# Tuning a minibinder against a MaoC-like domain-containing protein

The target, a MaoC-like domain-containing protein from Nocardiaceae: MIGRLVVGSKCDVVYADDLGVGEKFELGSYTVTEEEVLEFAGQWDPQSFHIDRESADEGYFGGLIASGVHTIAVCQRLSATTLYARWSVIAGSRMRDVNFLRPVRPGDVLTGNLVIDDVNRDGRGRALVTVATEILNASGKQVLTSVTEMYVRCRPETD

The starting design, a 94-residue minibinder: GKLYTTTLLSRSVWRKGNLVTARYIFETDENIWEILLELDLDPDDPDNDPDEVYRTDYVIDGNDIFVYLLDSSGKVLMTGYFNVETLEAYSLVN

Predicted structure:
Amino acid sequence: MIGRLVVGSKCDVVYADDLGVGEKFELGSYTVTEEEVLEFAGQWDPQSFHIDRESADEGYFGGLIASGVHTIAVCQRLSATTLYARWSVIAGSRMRDVNFLRPVRPGDVLTGNLVIDDVNRDGRGRALVTVATEILNASGKQVLTSVTEMYVRCRPETD
Amino acid sequence: GKLYTTTLLSRSVWRKGNLVTARYIFETDENIWEILLELDLDPDDPDNDPDEVYRTDYVIDGNDIFVYLLDSSGKVLMTGYFNVETLEAYSLVN
């Protein structure tokens, strides 16, 4: 095996030209608190097993669980804070293939990975970037998977 | 010397053919540094598994940055070192 180390300074903006298909990013972590479970679901998904401890304790899940929509928001937060804030993103165009695989409970620590599935230039100085994300619980088990399509600017031409 | 505050912005890993690349982006007080570990696997090595899942790790100790490319079992395959003050850099293939 032959190894090489390369070090260089970088611009803080990431363009579509800088993204490689197959590149897998480790996302940060986020702790889901009971307070936020109740507040999010009270506003956006007020089903009894998300907002009422007694009903949830007696119900199918045996305790409060976060709304699945809340878990989508955590996925977006982790992706945005780790990656998209530095990417030259124009706009998201589609979120698809969203799977809710395991419940998220108050106190859970969520982490994730994001893989670049495709970078497709459209000849307008931008690319449609497809990413696949997975959100994991502390046991390493998937709680959510999804695919996002977004437009990212290509590096501006200098001539 | 000056003590820099260094944070990790992102880390990623991929394989293309027999080349495995780990990328680390660090932010210091003054700069954003990209560190690449590039490991060229021997195509004839029986331990060269195309389905291997590579991992990354790192340690920040003052101005010293250590970066690691690992296999799925946690074995360190390659180590990189960079000092953000002196700009000294090394690597070691394990």
């Amino acid at each position: 095996m032959i190894g090489r180390l390369v070090v260089g300074s970088k611009c803080d903006v990431v363009y579509a030209d800088d993204l490689g298909v197959g590149e897998k990013f480790e996302l940060g972590s986020y702790t889901v608190t009971e307070e936020e479970v109740l507040e999010f679901a009270g506003q956006w998904d007020p089903q009894s097993f998300h907002i009422d401890r007694e009903s949830a304790d007696e119900g199918y899940f045996g305790g409060l669980i976060a709304s699945g929509v809340h878990t989508i928001a955590v996925c977006q937060r982790l992706s945005a804070t780790t990656l998209y804030a530095r990417w030259s993103v124009i706009a998201g165009s589609r979120m698809r293939d969203v799977n809710f695989l395991r419940p998220v409970r108050p106190g859970d620590v969520l982490t994730g990975n994001l893989v670049i599935d495709d970078v497709n230039r459209d000849g307008r100085g931008r690319a449609l970037v497809t990413v696949a994300t997975e959100i994991l619980n502390a046991s390493g088990k998937q709680v959510l998977t999804s695919v996002t399509e977004m437009y990212v600017r290509c590096r501006p031409e200098t001539d | 010397g000056k003590l820099y505050t260094t944070t990790l912005l992102s880390r990623s890993v991929w394989r293309k053919g027999n080349l495995v690349t780990a990328r680390y982006i660090f932010e210091t007080d003054e700069n954003i540094w990209e560190i690449l570990l590039e490991l060229d696997l021997d195509p004839d090595d029986p331990d060269n598994d195309p389905d291997e899942v590579y991992r990354t790790d790192y340690v920040i100790d003052g101005n010293d940055i250590f970066v690691y490319l690992l296999d799925s079992s946690g074995k360190v395959l390659m180590t990189g070192y960079f000092n953000v003050e002196t700009l000294e850099a090394y690597s070691l293939v394990n």

The site is built mainly from two stretches of target strand, which the binder engages through backbone hydrogen bonds. Binder strand 3 runs antiparallel to the target's N-terminal segment, pairing I32, E34, L36, E38 and D40 with target K10, G8, V6, R4 and I2. Binder strand 1 makes a shorter pairing, in which R11 and V13 meet target E26 and K24, while nearby L9 rests against R86 of a target helix.

Salt bridges link binder R11 to target E26, R23 to E23, E34 to K10, and E38 to R4. Nonpolar binder side chains cover target M1, L5 and V7.

Each variant is made from the current lead, the best design so far, and is judged against it. All structures and binding effects here are computed, and only experiments could confirm them.

## Around target E23 and R86

The first variant, S12T/R23Q/L41I, is predicted to bind far more weakly than the starting design. Originally, binder S12 hydrogen-bonds to target E23 and lies against F25, binder R23 pairs with the same glutamate, and the binder's loop residue L41 touches target M1. The variant cannot be placed reliably on the target, so its contacts are unknown. Losing the arginine's charge is a plausible cause, but the branched side chains at 12 and 41 may also contribute. The starting design remains the current lead.

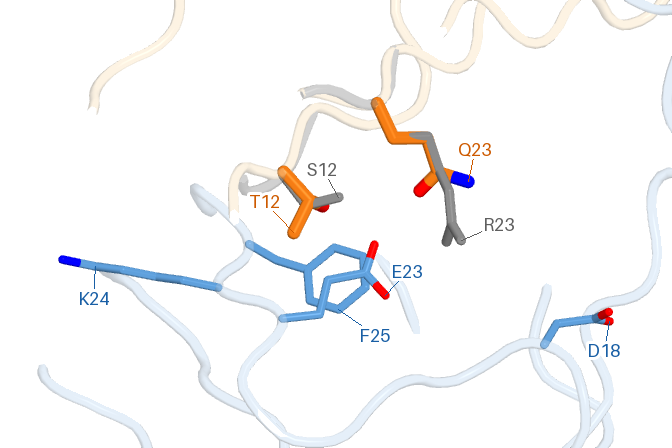
S12T and R23Q laid onto the earlier pose near target D18, E23, K24 and F25, with old side chains in gray, new ones in orange and target residues in blue. Dashes in these pictures mark polar contacts in a single prediction; the text follows the consensus of the predictions, so the two can differ.

With I25T, in binder strand 2, the modelled interface improves. Isoleucine only grazes target R86, and the smaller, polar threonine does the same, so the local contact does not explain the gain. The difference appears on strand 3, where binder I35 and L37 now rest against target L5. The substitution may let the sheet settle closer to that leucine. T25 is carried forward.

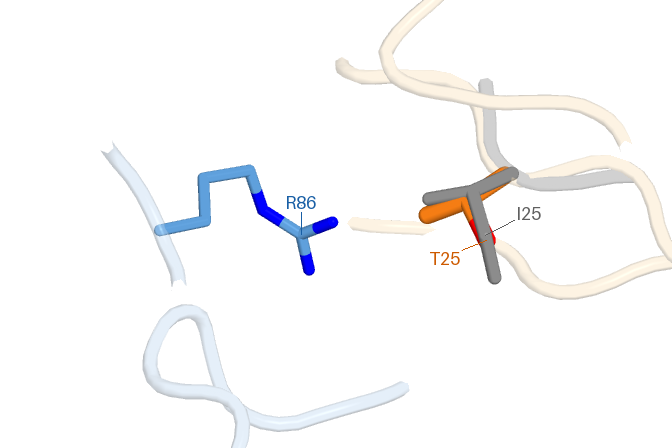
I25T beside target R86.

## The long strand pairing and the target's glutamates

L36F, in the middle of strand 3, is predicted to bind more weakly. Like leucine, phenylalanine keeps the backbone hydrogen bond to target V6 and packs against it. Elsewhere, binder R23 now lies near target K10, bringing positive charges together. The rigid ring may suit this spot less well than leucine, although the local contacts show no clear defect. The current lead keeps L36.

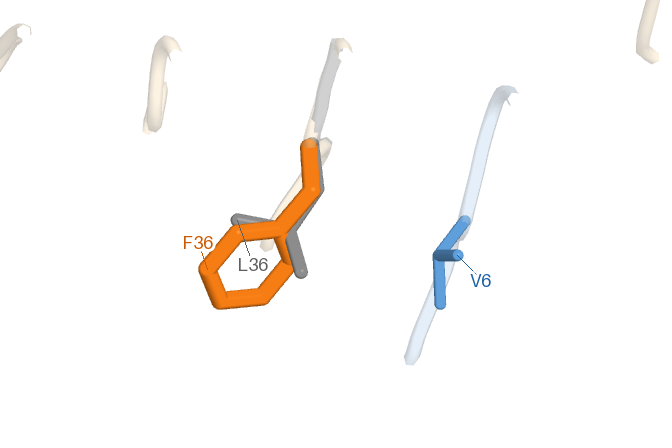
L36F beside target V6.

The modelled interface deteriorates sharply with R23L. This strand 2 arginine forms a salt bridge with target E23, whereas leucine offers a carboxylate neither charge nor hydrogen bonds. No dependable binding arrangement emerges for the variant. Because the substitution stands alone, it strengthens the suspicion that losing R23 harmed the first variant too. Arginine stays.

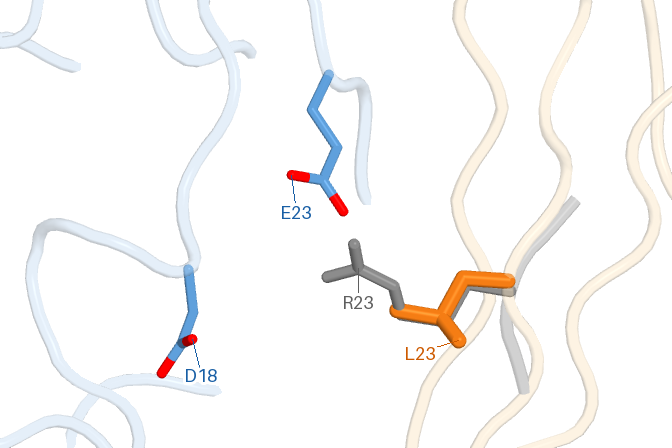
R23L with target D18 and E23.

E38K reverses a charge on strand 3 and leaves predicted binding essentially unchanged. The backbone hydrogen bond to target R4 survives, but the salt bridge gives way to a pair of like charges, and binder I35 loses contact with target L5. One reading is that the backbone does the important work here, since solvent can screen charges on long, flexible side chains. The variant offers no advantage, and E38 is retained.

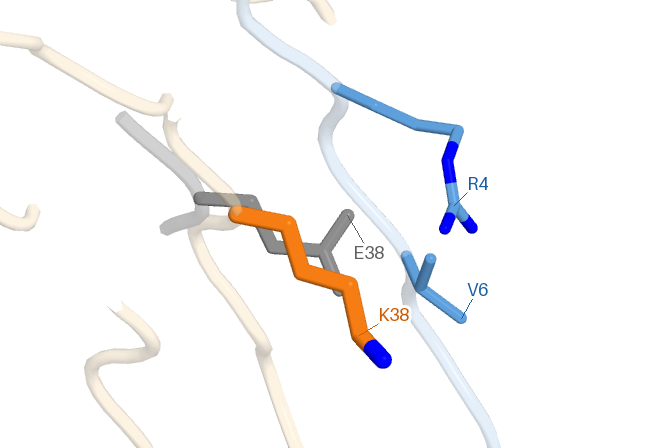
E38K with target R4 and V6.

T56H, in strand 4, is predicted to bind much more weakly. The threonine hydrogen-bonds to target E26, while histidine merely presses against it. Binder I35 and L37 also come away from target L5. The bulkier ring probably cannot reproduce the geometry of the small hydroxyl group, and accommodating it may disturb packing farther along the interface. The substitution is dropped.

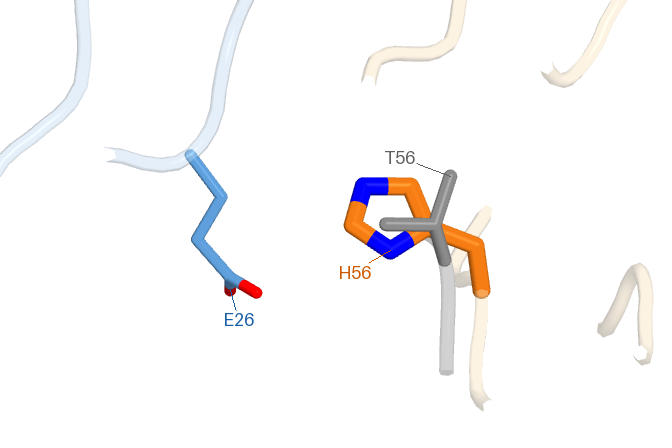
T56H beside target E26.

## Target L5 and the edge from K24 to E26

With L37D, the modelled interface deteriorates severely. In the current lead, this strand 3 leucine lies against target L5, but with aspartate the complex has no trustworthy structure. A carboxylate is costly to strip of water, and a leucine partner gives it nothing in return, which likely accounts for the loss. L37 is kept.

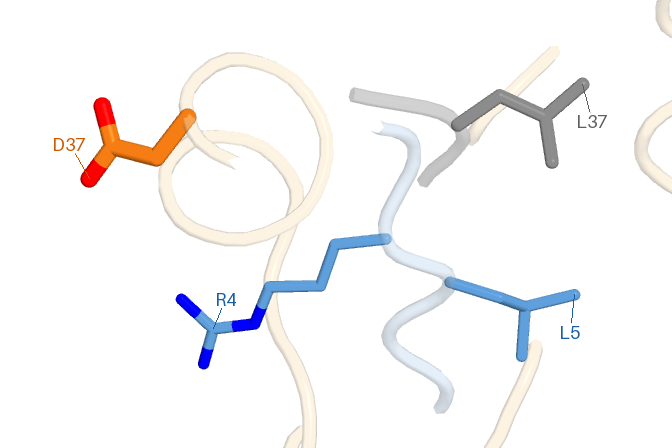
L37D laid onto the earlier pose, with target R4 and L5.

The variant R11Y/L37R/Y90N is also predicted to bind far more weakly. Beforehand, binder R11 holds target E26 through both its backbone and its charge, L37 covers target L5, and Y90 in strand 7 just brushes that leucine. The variant's placement is too uncertain to assign new contacts. It removes a complementary charge and again puts a charged group at position 37, so several explanations are available and none is isolated. The current lead stands.

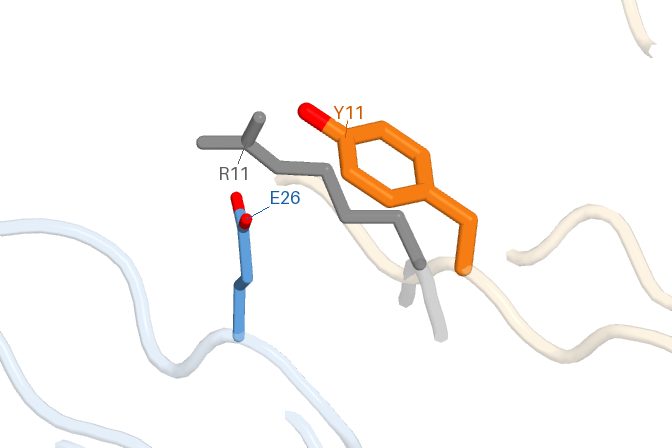
R11Y beside target E26.

V13E, in strand 1, is predicted to bind more tightly. Valine contributes only a backbone hydrogen bond to target K24. Glutamate preserves that bond and extends far enough to lie along target K24 and E26. It brings a negative charge close to E26, but the added packing, perhaps helped by the positive charge of K24, appears to outweigh the repulsion. E13 joins T25 in the current lead.

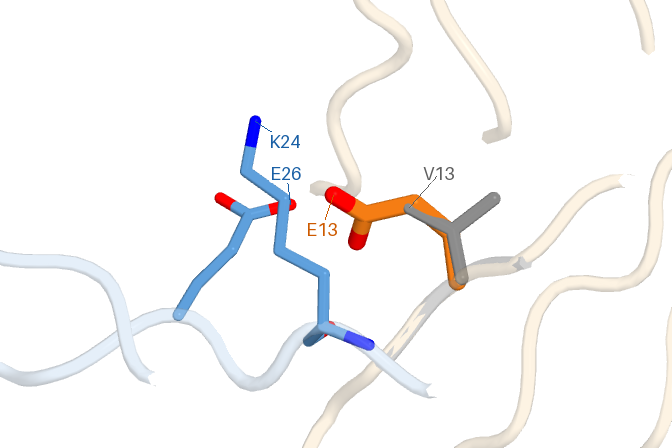
V13E with target K24 and E26.

Combining E13A/R23L/W33Y makes the modelled interface deteriorate greatly. In the current lead, E13 lies along target K24 and E26, R23 pairs with target E23, and the broad ring of W33 spans target V7, G8 and S9. All three side chains shrink, and the variant finds no convincing position on the target. R23L was already very damaging alone and could suffice here, so little can be concluded about alanine at 13 or tyrosine at 33. None is adopted.

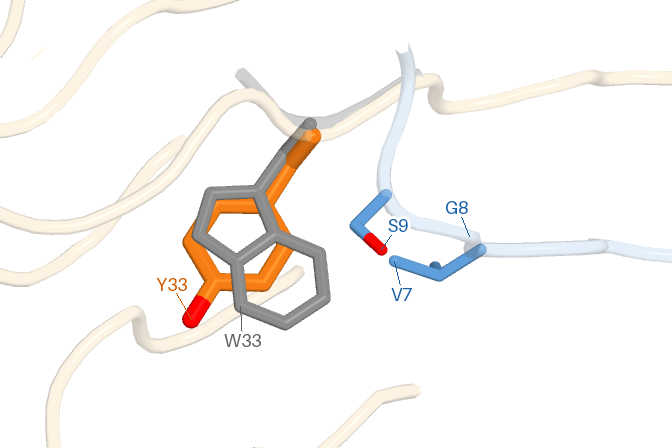
W33Y laid onto the earlier pose, with target V7, G8 and S9.

## The charged contacts at target K10 and E23

Much weaker binding is predicted for E34V. The strand 3 backbone still hydrogen-bonds to target G8, and valine still touches target K10, but the salt bridge to that lysine is gone. With the other contacts preserved, the missing charge is the likeliest cause. Compare position 38, on the same strand, where even a charge reversal is tolerated: salt bridges that look alike in a structure can differ widely in value. E34 remains.

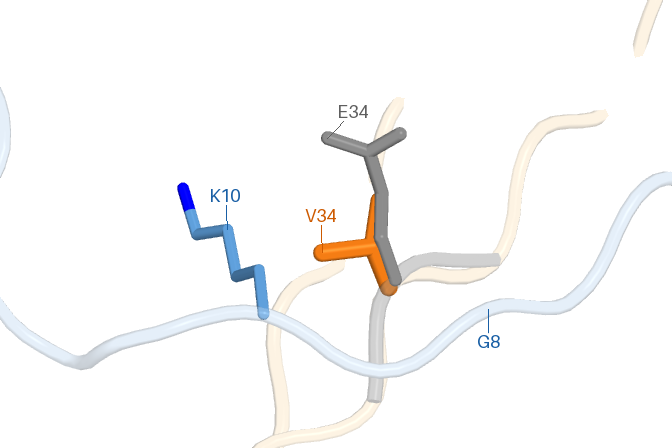
E34V with target G8 and K10.

R11Y/E34D/Y90S is likewise predicted to bind far more weakly. It replaces the binder's salt-bridge partners for target E26 and K10, along with the tyrosine at the fringe of target L5, and no reliable contacts can be read from the result. Aspartate retains the charge at 34 but has a shorter reach. R11Y has now appeared in two poor variants, yet both also alter Y90 and another interface position, so its own effect is unresolved. The current lead is unchanged.

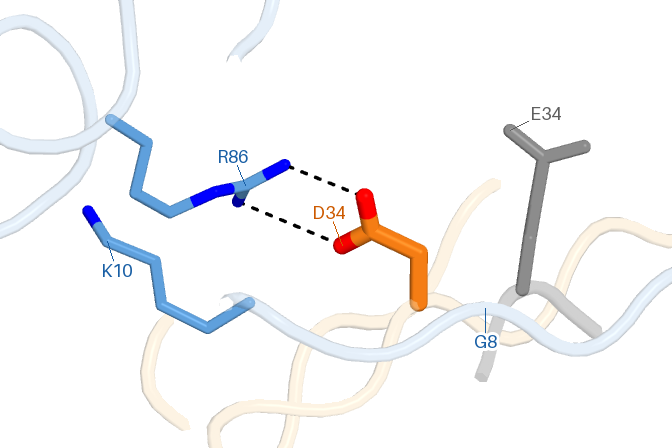
E34D with target G8, K10 and R86.

On introducing R23S, the modelled interface deteriorates steeply. The short serine makes no lasting contact with the target, so the salt bridge to target E23 disappears. Binder I35 and L37 also lose their hold on target L5. Since a small polar residue and a nonpolar one both fare badly at 23, the position probably needs arginine's combination of length and positive charge. R23 is again retained.

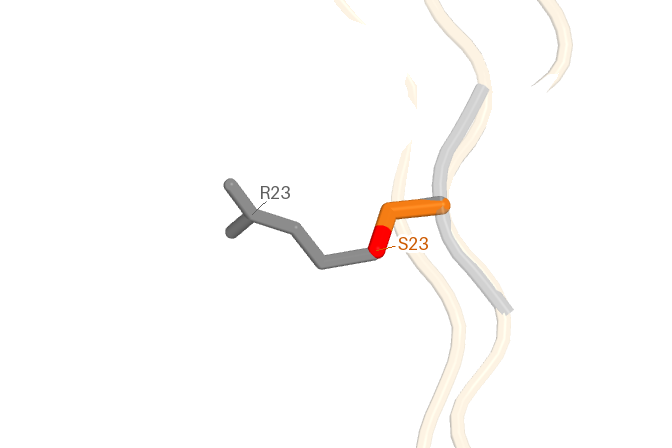
R23S, with the old binder laid onto the new pose and no target residue near enough to be drawn.

## The nonpolar contacts at target F25, L83 and L5

The variant S10N/E13T/D40E is predicted to bind more tightly. In strand 1, S10 only skims target F25, L83 and R86, whereas the larger asparagine packs against F25 and L83. Threonine at 13 keeps the backbone bond to target K24, giving up glutamate's extra packing but also its repulsion with target E26. At the end of strand 3, E40 retains the backbone bond to target I2 without the packing that aspartate made.

Better filling at 10 and relief of repulsion at 13 are both reasonable explanations, but the substitutions arrive together and none can take the credit alone. All three enter the current lead.

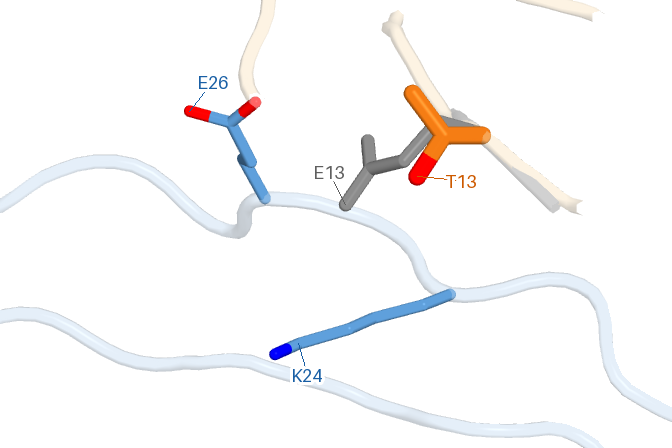
E13T with target K24 and E26.

With L37A, predicted binding becomes far weaker. Where leucine lies firmly against target L5, alanine scarcely reaches R4 and L5. The binder shifts as well: its N10 leaves target F25, its W33 leaves target V7, and its E27 moves away from the like charge of target D12. Alanine introduces no charge, so this result suggests that position 37 needs nonpolar bulk to seat the binder, consistent with the earlier aspartate and arginine variants. The substitution is rejected.

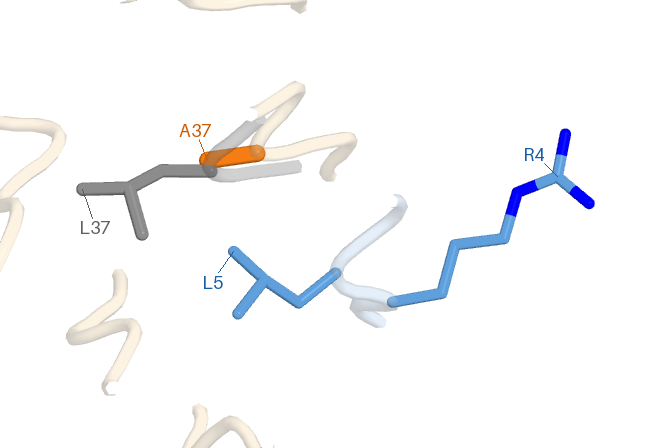
L37A with target R4 and L5.

## The interface as a whole

The best design overall carries S10N/V13T/I25T/D40E and is predicted to bind far more tightly than the starting design, with a confidently modelled interface.

Its sequence: GKLYTTTLLNRSTWRKGNLVTARYTFETDENIWEILLELELDPDDPDNDPDEVYRTDYVIDGNDIFVYLLDSSGKVLMTGYFNVETLEAYSLVN

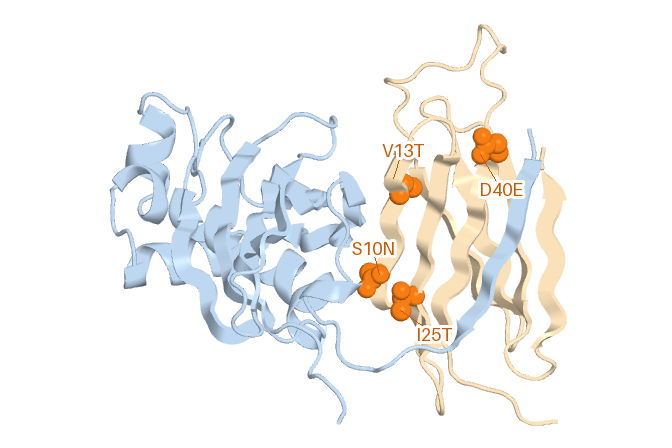
The final complex, with the target in pale blue, the binder in pale orange and the side chains of S10N/V13T/I25T/D40E as orange spheres.

The predictions favor a binder that pairs its backbone with both target strands, from I2 to K10 and from K24 to E26. Single substitutions point to four binder side chains that support this arrangement: a long, positive R23 for target E23, a negative E34 for target K10, a small, hydrogen-bonding T56 for target E26, and a bulky, nonpolar L37 for target L5. Threonine is preferred to isoleucine at 25, apparently through an indirect effect on packing.

There is more freedom at binder position 38, which accepts either charge, and at 13, where glutamate improves on valine. N10, T13 and E40 are favored as a set. R11 and W33 are sensible to keep for their contacts, although neither is tested alone. The predictions argue against neutralizing 23 or 34, shrinking or charging 37, and placing a bulky ring at 36 or 56.